The target was a toxin from Rhodopseudomonas, or possibly one domain of it.

Target sequence: MARKFRLSEQAEADLNSIWRYIASADVRAANGQIDRLTEAMDLLAEAPLAGRARPEFGAQLRSFFLRGYTIFYVVTPGGIEIARVLHERMDIDPADFS

The site lay mainly along a helical surface that mixes acidic and hydrophobic side chains, bordered by strand residues and the target's N-terminal segment. The binder was a nanobody, numbered here sequentially along its chain rather than by an antibody scheme.

Starting nanobody: QVQLQESGGGLVQPGGSLRLSCAASGRTSGRSAMSWFRQAPGKEREFVAVASFAVGIIFYADSVQGRFTVSRDDAKNTVYLQMNSLKPEDTAVYYCAIRVRIRRFEKKRYWGQGTQVTVSA

Modelled complex:
Amino acid sequence: MARKFRLSEQAEADLNSIWRYIASADVRAANGQIDRLTEAMDLLAEAPLAGRARPEFGAQLRSFFLRGYTIFYVVTPGGIEIARVLHERMDIDPADFS
Amino acid sequence: QVQLQESGGGLVQPGGSLRLSCAASGRTSGRSAMSWFRQAPGKEREFVAVASFAVGIIFYADSVQGRFTVSRDDAKNTVYLQMNSLKPEDTAVYYCAIRVRIRRFEKKRYWGQGTQVTVSA
């Protein structure tokens, strides 16, 4: 009924990797970063066009930057699907979205 | 476990203003995102605005951009929707909603009961 985000398998793996990296030093900080990222995903599901179109990486791909990470997603009938969550220092190419 | 109560609806003339309130109680974080939706007779519930004050993000539907403003009273766990320049097309039941985490990657949405806004000449 309400619009939702759905995590692709790779996006879920991305979030798990982010959590583990931060949690090695600070579990509260790791939980906080996941909370912020998934909160942004909730907001984007309600306003899918708020992110920037990224046709250079995929015809339907959009992105939204938050606190050192970029959320990549596509718009779906029920909301959005999260394709990847990548750190700002990572090189990005079209193969990351296959 | 979470309860939301909207207030501030009513009858107003075109061009008028109303301020809606959404008070949250129960097991909520003051950092949780809160959103506004509306449902006109015979239409699906539609997005109006969403705000996360913890991360400083506020998004509005195109149809209300520039006329509606979301704000928060930090002391009261209450979010407001200021509606200016109201049009007959804004007539609807307005709902607030909050998402609360229930699992690592899963949240549940809770809805208020709604408040009626009627804009008519």
């Amino acid at each position: 009924m309400a619009r939702k985000f759905r995590l692709s398998e790779q996006a879920e793996a991305d979030l798990n990797s982010i959590w583990r990296y931060i949690a090695s030093a600070d579990v509260r900080a790791a939980n906080g970063q996941i909370d912020r990222l998934t909160e942004a995903m909730d907001l984007l599901a309600e306003a899918p066009l708020a992110g920037r179109a990224r046709p250079e990486f995929g015809a339907q791909l959009r992105s939204f930057f938050l606190r050192g990470y970029t959320i990549f997603y596509v718009v779906t009938p029920g909301g959005i699907e999260i394709a990847r969550v990548l750190h700002e220092r990572m090189d990005i190419d079209p193969a990351d979205f296959s | 476990q979470v309860q939301l109560q909207e207030s501030g609806g009513g009858l107003v003339q075109p061009g008028g203003s109303l301020r809606l309130s959404c008070a949250a109680s129960g097991r909520t974080s003051g950092r949780s995102a809160m959103s506004w939706f509306r449902q006109a007779p015979g239409k699906e519930r539609e997005f109006v605005a969403v705000a996360s004050f913890a991360v400083g993000i506020i998004f509005y539907a195109d149809s209300v951009q520039g006329r509606f403003t979301v704000s928060r009273d930090d002391a009261k766990n209450t979010v407001y929707l200021q509606m200016n320049s109201l049009k007959p097309e804004d007539t609807a039941v307005y709902y607030c909603a909050i998402r609360v985490r229930i699992r690592r990657f899963e949240k549940k949405r809770y809805w208020g009961q709604g408040t009626q806004v009627t804009v008519s000449a």

All structures and changes in binding described here came from a computational model assessing predicted interfaces, and none was measured.

In the starting complex, the nanobody's CDR2 lay over target residues R36, E39, L43 and F64, while framework residues F37 and F47 rested against the target's E46. CDR3 brought basic side chains to the target's D35, D42 and E46, and a phenylalanine to the hydrophobic patch around its L7. Each variant carried one mutation in the nanobody and was compared with the baseline, the best design up to that point.

R31H, in CDR1, left predicted binding essentially unchanged. The arginine had only grazed the target's E39, and the histidine did the same, while nanobody R99 picked up a contact with target K4. With so little engagement at position 31, there was probably little to lose by giving up the long charged side chain. The starting design remained the baseline.

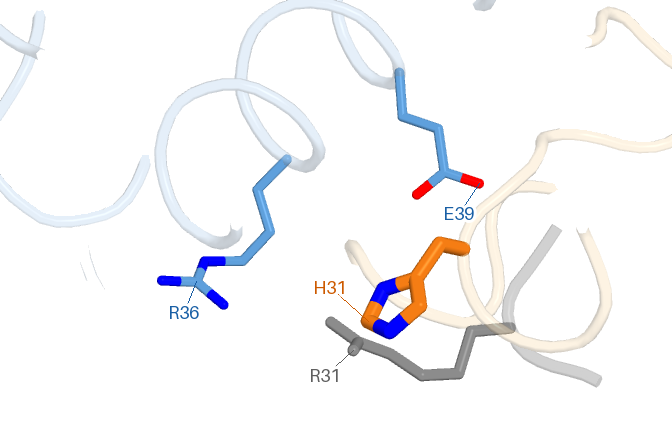
R31H beside target R36 and E39, with the old side chain in gray, the new one in orange and the target's residues in blue. Each close-up shows one of several predicted models, with close polar atoms joined by dashes; some don't hold up in repeat predictions, and the text doesn't count them.

S52N, in CDR2, was predicted to weaken binding. The serine had hydrogen-bonded to the target's E39 and sat against both E39 and L43. Asparagine can also donate hydrogen bonds, but the model could not place it with confidence. Its larger amide may not have fitted where a short hydroxyl did, and the serine stayed.

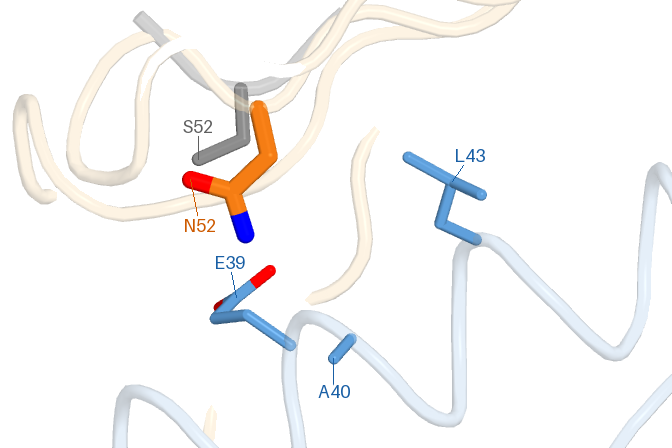
S52N, shown with target E39, A40 and L43.

With F59I, also in CDR2, computed binding stayed about level. The phenylalanine had spread across target L43, L44, A47, A50 and F64, whereas isoleucine reached only L43 and A47. Elsewhere, the backbone of nanobody A33 formed a hydrogen bond to target E39, and nanobody V55 met target L66. These gains may have offset the smaller hydrophobic footprint, but the mutation brought no advantage and was not kept.

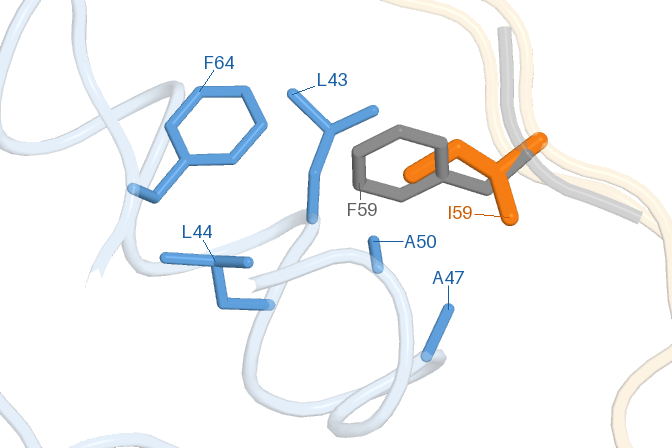
F59I, shown with target L43, L44, A47, A50 and F64.

R104S, in CDR3, made no appreciable difference to predicted affinity. The arginine's hydrogen bond to target N16 disappeared, and the serine found no consistent partner. That bond therefore seemed to contribute little, as is common for polar contacts that compete with water. The baseline kept its arginine.

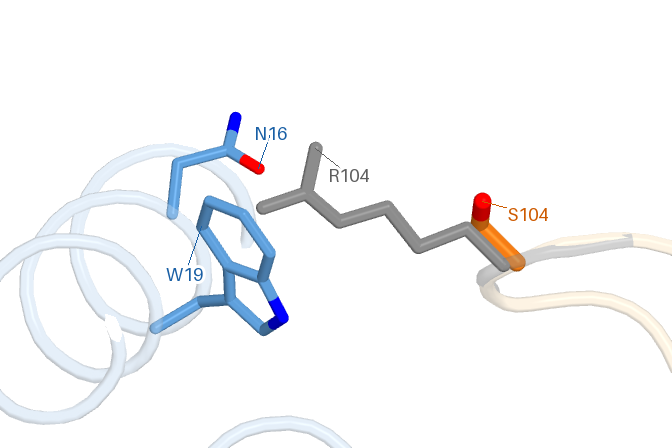
R104S, shown with target N16 and W19.

F59S reduced predicted binding. It replaced the ring covering the target's hydrophobic patch, from L43 to F64, with a small polar side chain whose position the model left uncertain. Isoleucine had been tolerated here, so a reasonable inference was that the patch needed some nonpolar bulk, which serine could not supply. The mutation was dropped.

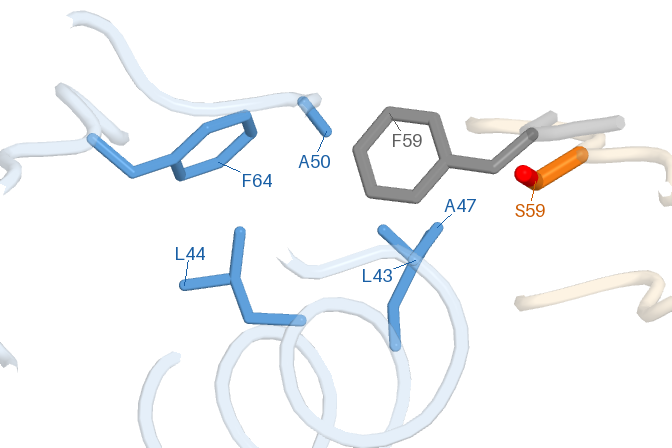
F59S, with target residues L43, L44, A47, A50 and F64 drawn.

When S52L was introduced, the modelled interface deteriorated. Leucine had no hydroxyl to maintain the hydrogen bond to target E39, and no reliable pose emerged for it. Although the neighbouring target L43 might seem to invite a hydrophobic partner, both leucine and asparagine had now fared worse than serine, which suggested limited room. The baseline did not change.

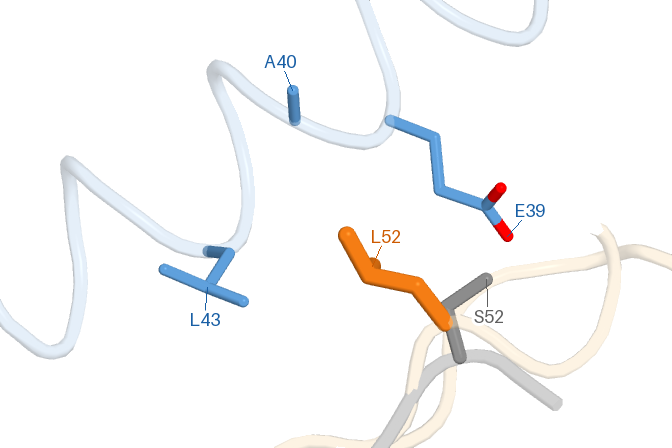
S52L, with target E39, A40 and L43 nearby.

V55I, in CDR2, produced a large increase in predicted affinity. Valine had touched only the target's R36; isoleucine kept that contact and extended along the helix to E39 and A40. The extra methylene probably filled space against the alanine and the aliphatic parts of the charged side chains, while preserving valine's β-branched shape. This variant became the baseline.

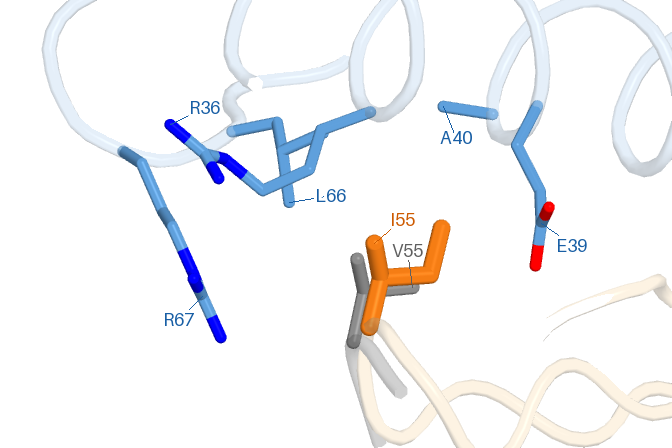
V55I, shown with target R36, E39, A40, L66 and R67.

K107R, in CDR3, was predicted to strengthen binding. The lysine had formed salt bridges with target E39 and D42. Arginine instead hydrogen-bonded to T38 and lay against T38, E39 and D42. Nanobody F105 also gained contact with T38, although R99 lost its hydrogen bond to the backbone of target R3. The broad guanidinium group may have fitted this stretch of helix better than a compact amine, and the mutation was carried forward alongside V55I.

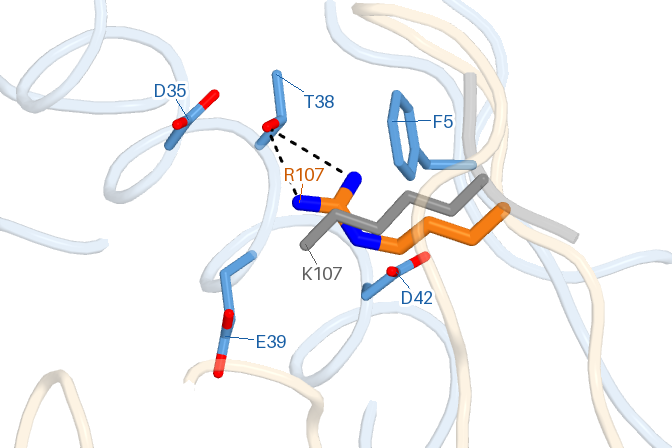
K107R, shown with target F5, D35, T38, E39 and D42.

At the same position, R107H sent computed binding down. Histidine touched and hydrogen-bonded to target D42 but did not reach T38 or E39. Elsewhere in the nanobody, R31 formed a salt bridge with target E39 and R99 recovered its bond to the target's R3 backbone, while F105 lost touch with target E12. A shorter, mostly neutral side chain was presumably a poorer match for this acidic surface, so arginine was retained.

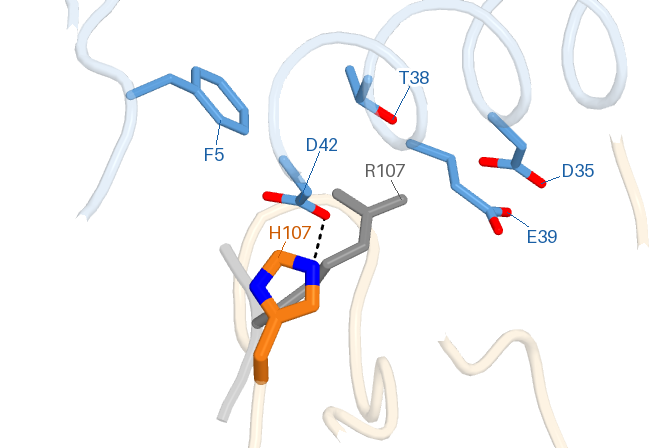
R107H, with target F5, D35, T38, E39 and D42 drawn.

F59M lowered predicted affinity. Methionine preserved the contacts with target L43, A47, A50 and F64, missing only L44. Nanobody R99 and R107 gained hydrogen bonds to the target backbone, and F105 lost contact with target T38. The contacts did not readily explain the result, since isoleucine had covered less of the patch without penalty, albeit on an earlier baseline. Methionine's flexibility may have been a cost, and phenylalanine stayed.

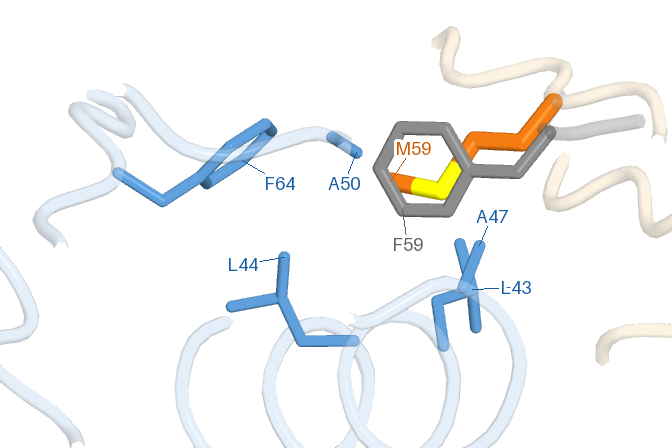
F59M, shown against target L43, L44, A47, A50 and F64.

With R109K, in CDR3, the modelled interface improved. Lysine maintained the salt bridge to target E46 but, in this model, gave up the arginine's contact with A2. Nanobody R107 gained a salt bridge to target E39, and F105 shifted toward target F5 and away from E12 and L15. Because position 109 itself acquired no new partner, the benefit may have come from the way the rest of the loop settled. The mutation joined the baseline.

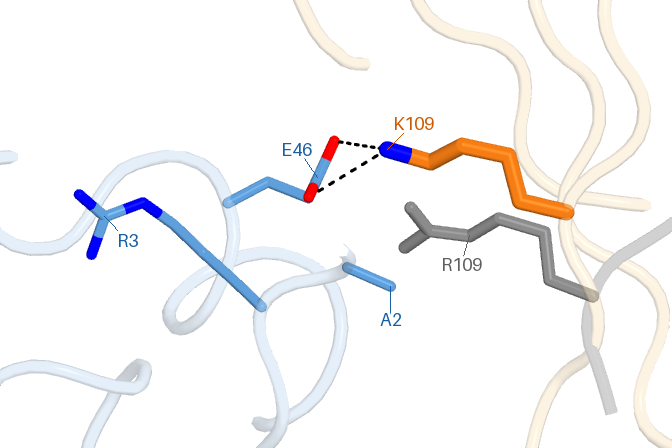
R109K, shown with target A2, R3 and E46.

F105R, in the same loop, was predicted to weaken binding. The phenylalanine had nestled against target F5, L7 and T38. Arginine held on to L7 and formed a salt bridge with E12, but lost F5 and T38. An ion pair apparently could not make up for removing an aromatic ring from this largely nonpolar patch, and the variant was set aside.

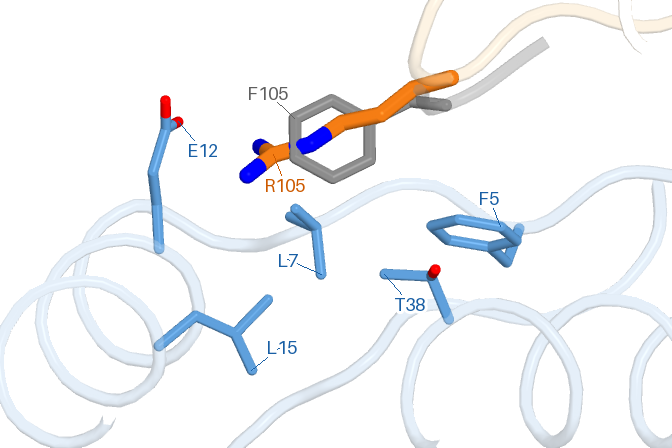
F105R, shown with target F5, L7, E12, L15 and T38.

A33L, in CDR1, raised computed binding. Alanine had only brushed target E39 and L43, whereas leucine made proper contact with D42 and L43. Its neighbours adjusted: nanobody S52 and F59 lost contact with target L43, and F47 with target E46, while F59 reached target L49 and R31 reached target D35. Leucine seemed to fill an underused space and take over some of the packing on L43. This variant became the baseline.

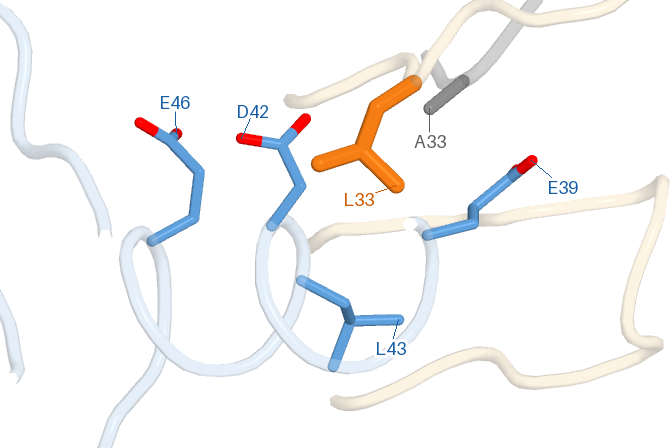
A33L, shown with target E39, D42, L43 and E46.

Predicted binding was reduced by R99H, in CDR3. The arginine had formed salt bridges with target D42 and E46 and a hydrogen bond to the backbone of R3. Histidine touched and hydrogen-bonded to E46 alone. Nanobody R31, I55 and R104 also lost contacts with target D35, E39 and I34, respectively, although I55 gained L66. Tying the acidic helix to the target's N-terminal segment probably required arginine's length and charge, and it was kept.

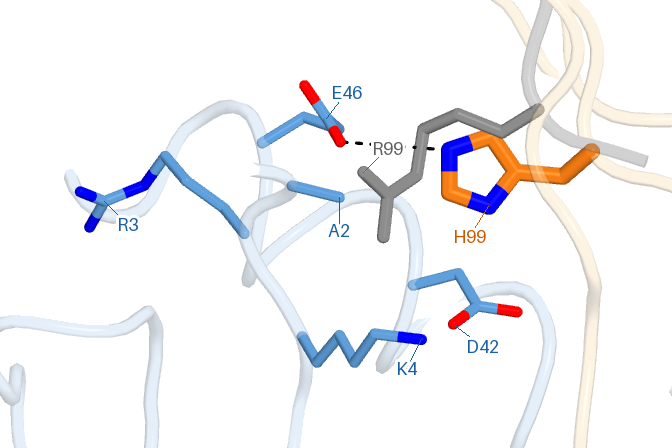
R99H, shown with target A2, R3, K4, D42 and E46.

S52R caused a steep fall in predicted affinity. The serine was still hydrogen-bonded to target E39 in the baseline, and a positive charge beside that glutamate might have looked attractive. The model, however, gave no dependable placement for arginine. Crowding was again the likeliest explanation, and the mutation was discarded.

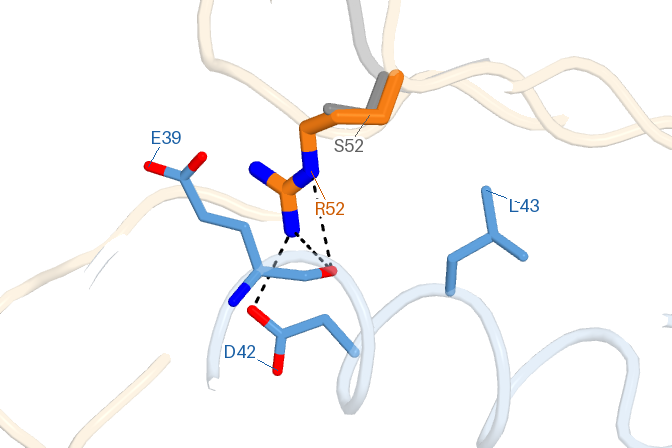
S52R, shown with target E39, D42 and L43.

R107K, which restored the original lysine, made computed binding go down. In this background both side chains lay against target D42 and formed a salt bridge with it, so the contacts did not account for the difference. The result nevertheless agreed with the earlier predicted preference for arginine, which remained in place.

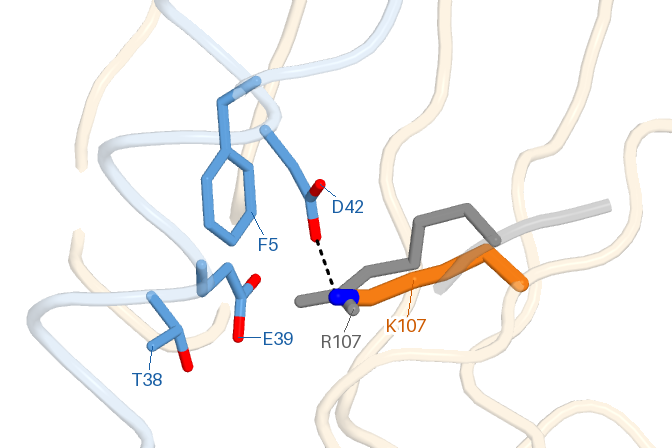
R107K, shown with target F5, T38, E39 and D42.

With S52K, the modelled interface deteriorated sharply. Lysine touched target E39 but lost the serine's hydrogen bond and formed no salt bridge in return. Every replacement tried here, whether polar, hydrophobic or charged, was larger than serine, which pointed to a tight space suited to a small hydrogen-bond donor. The baseline was left as it was.

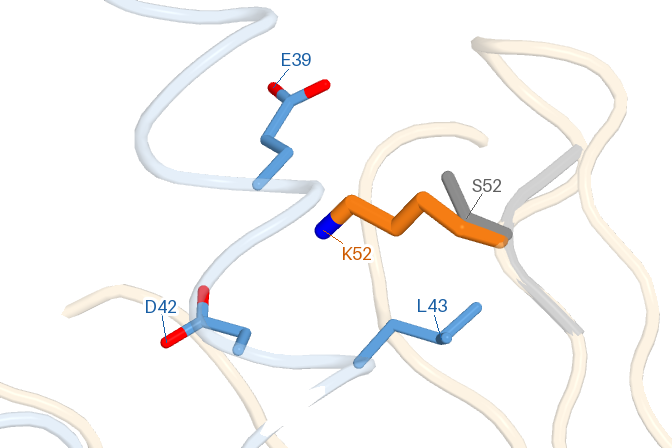
S52K, with target E39, D42 and L43 drawn.

The best design overall carried A33L, V55I, K107R and R109K. Its interface was modelled with confidence, and its predicted binding was far stronger than that of the starting nanobody.

Final nanobody: QVQLQESGGGLVQPGGSLRLSCAASGRTSGRSLMSWFRQAPGKEREFVAVASFAIGIIFYADSVQGRFTVSRDDAKNTVYLQMNSLKPEDTAVYYCAIRVRIRRFERKKYWGQGTQVTVSA

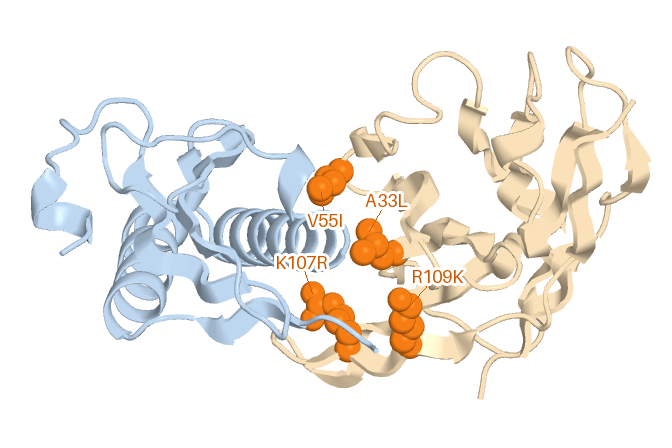
The whole final complex, with the target in pale blue, the nanobody in pale orange and the side chains that differ from the start as orange spheres.

For this target, the predictions favored close hydrophobic packing along the helix combined with basic side chains facing its acids. On the nanobody, isoleucine at 55 against target R36, E39 and A40 gave the largest predicted gain, and leucine at 33 added packing on target D42 and L43. Phenylalanine suited position 105, over target F5, L7 and T38, and position 59, near target A47, L49 and A50, where isoleucine was also tolerated. The target's D42 and E46 were best met by arginine at 99 and 107 and lysine at 109. Nanobody R101, paired with target D35, was never varied, and positions 31 and 104 tolerated the one substitution each received.

The predictions argued against histidine at 99 or 107, serine or methionine at 59, and exchanging the ring at 105 for a charge. Most consistently, they favored keeping serine at 52 for its hydrogen bond to target E39 and avoiding larger side chains there, even those of complementary charge.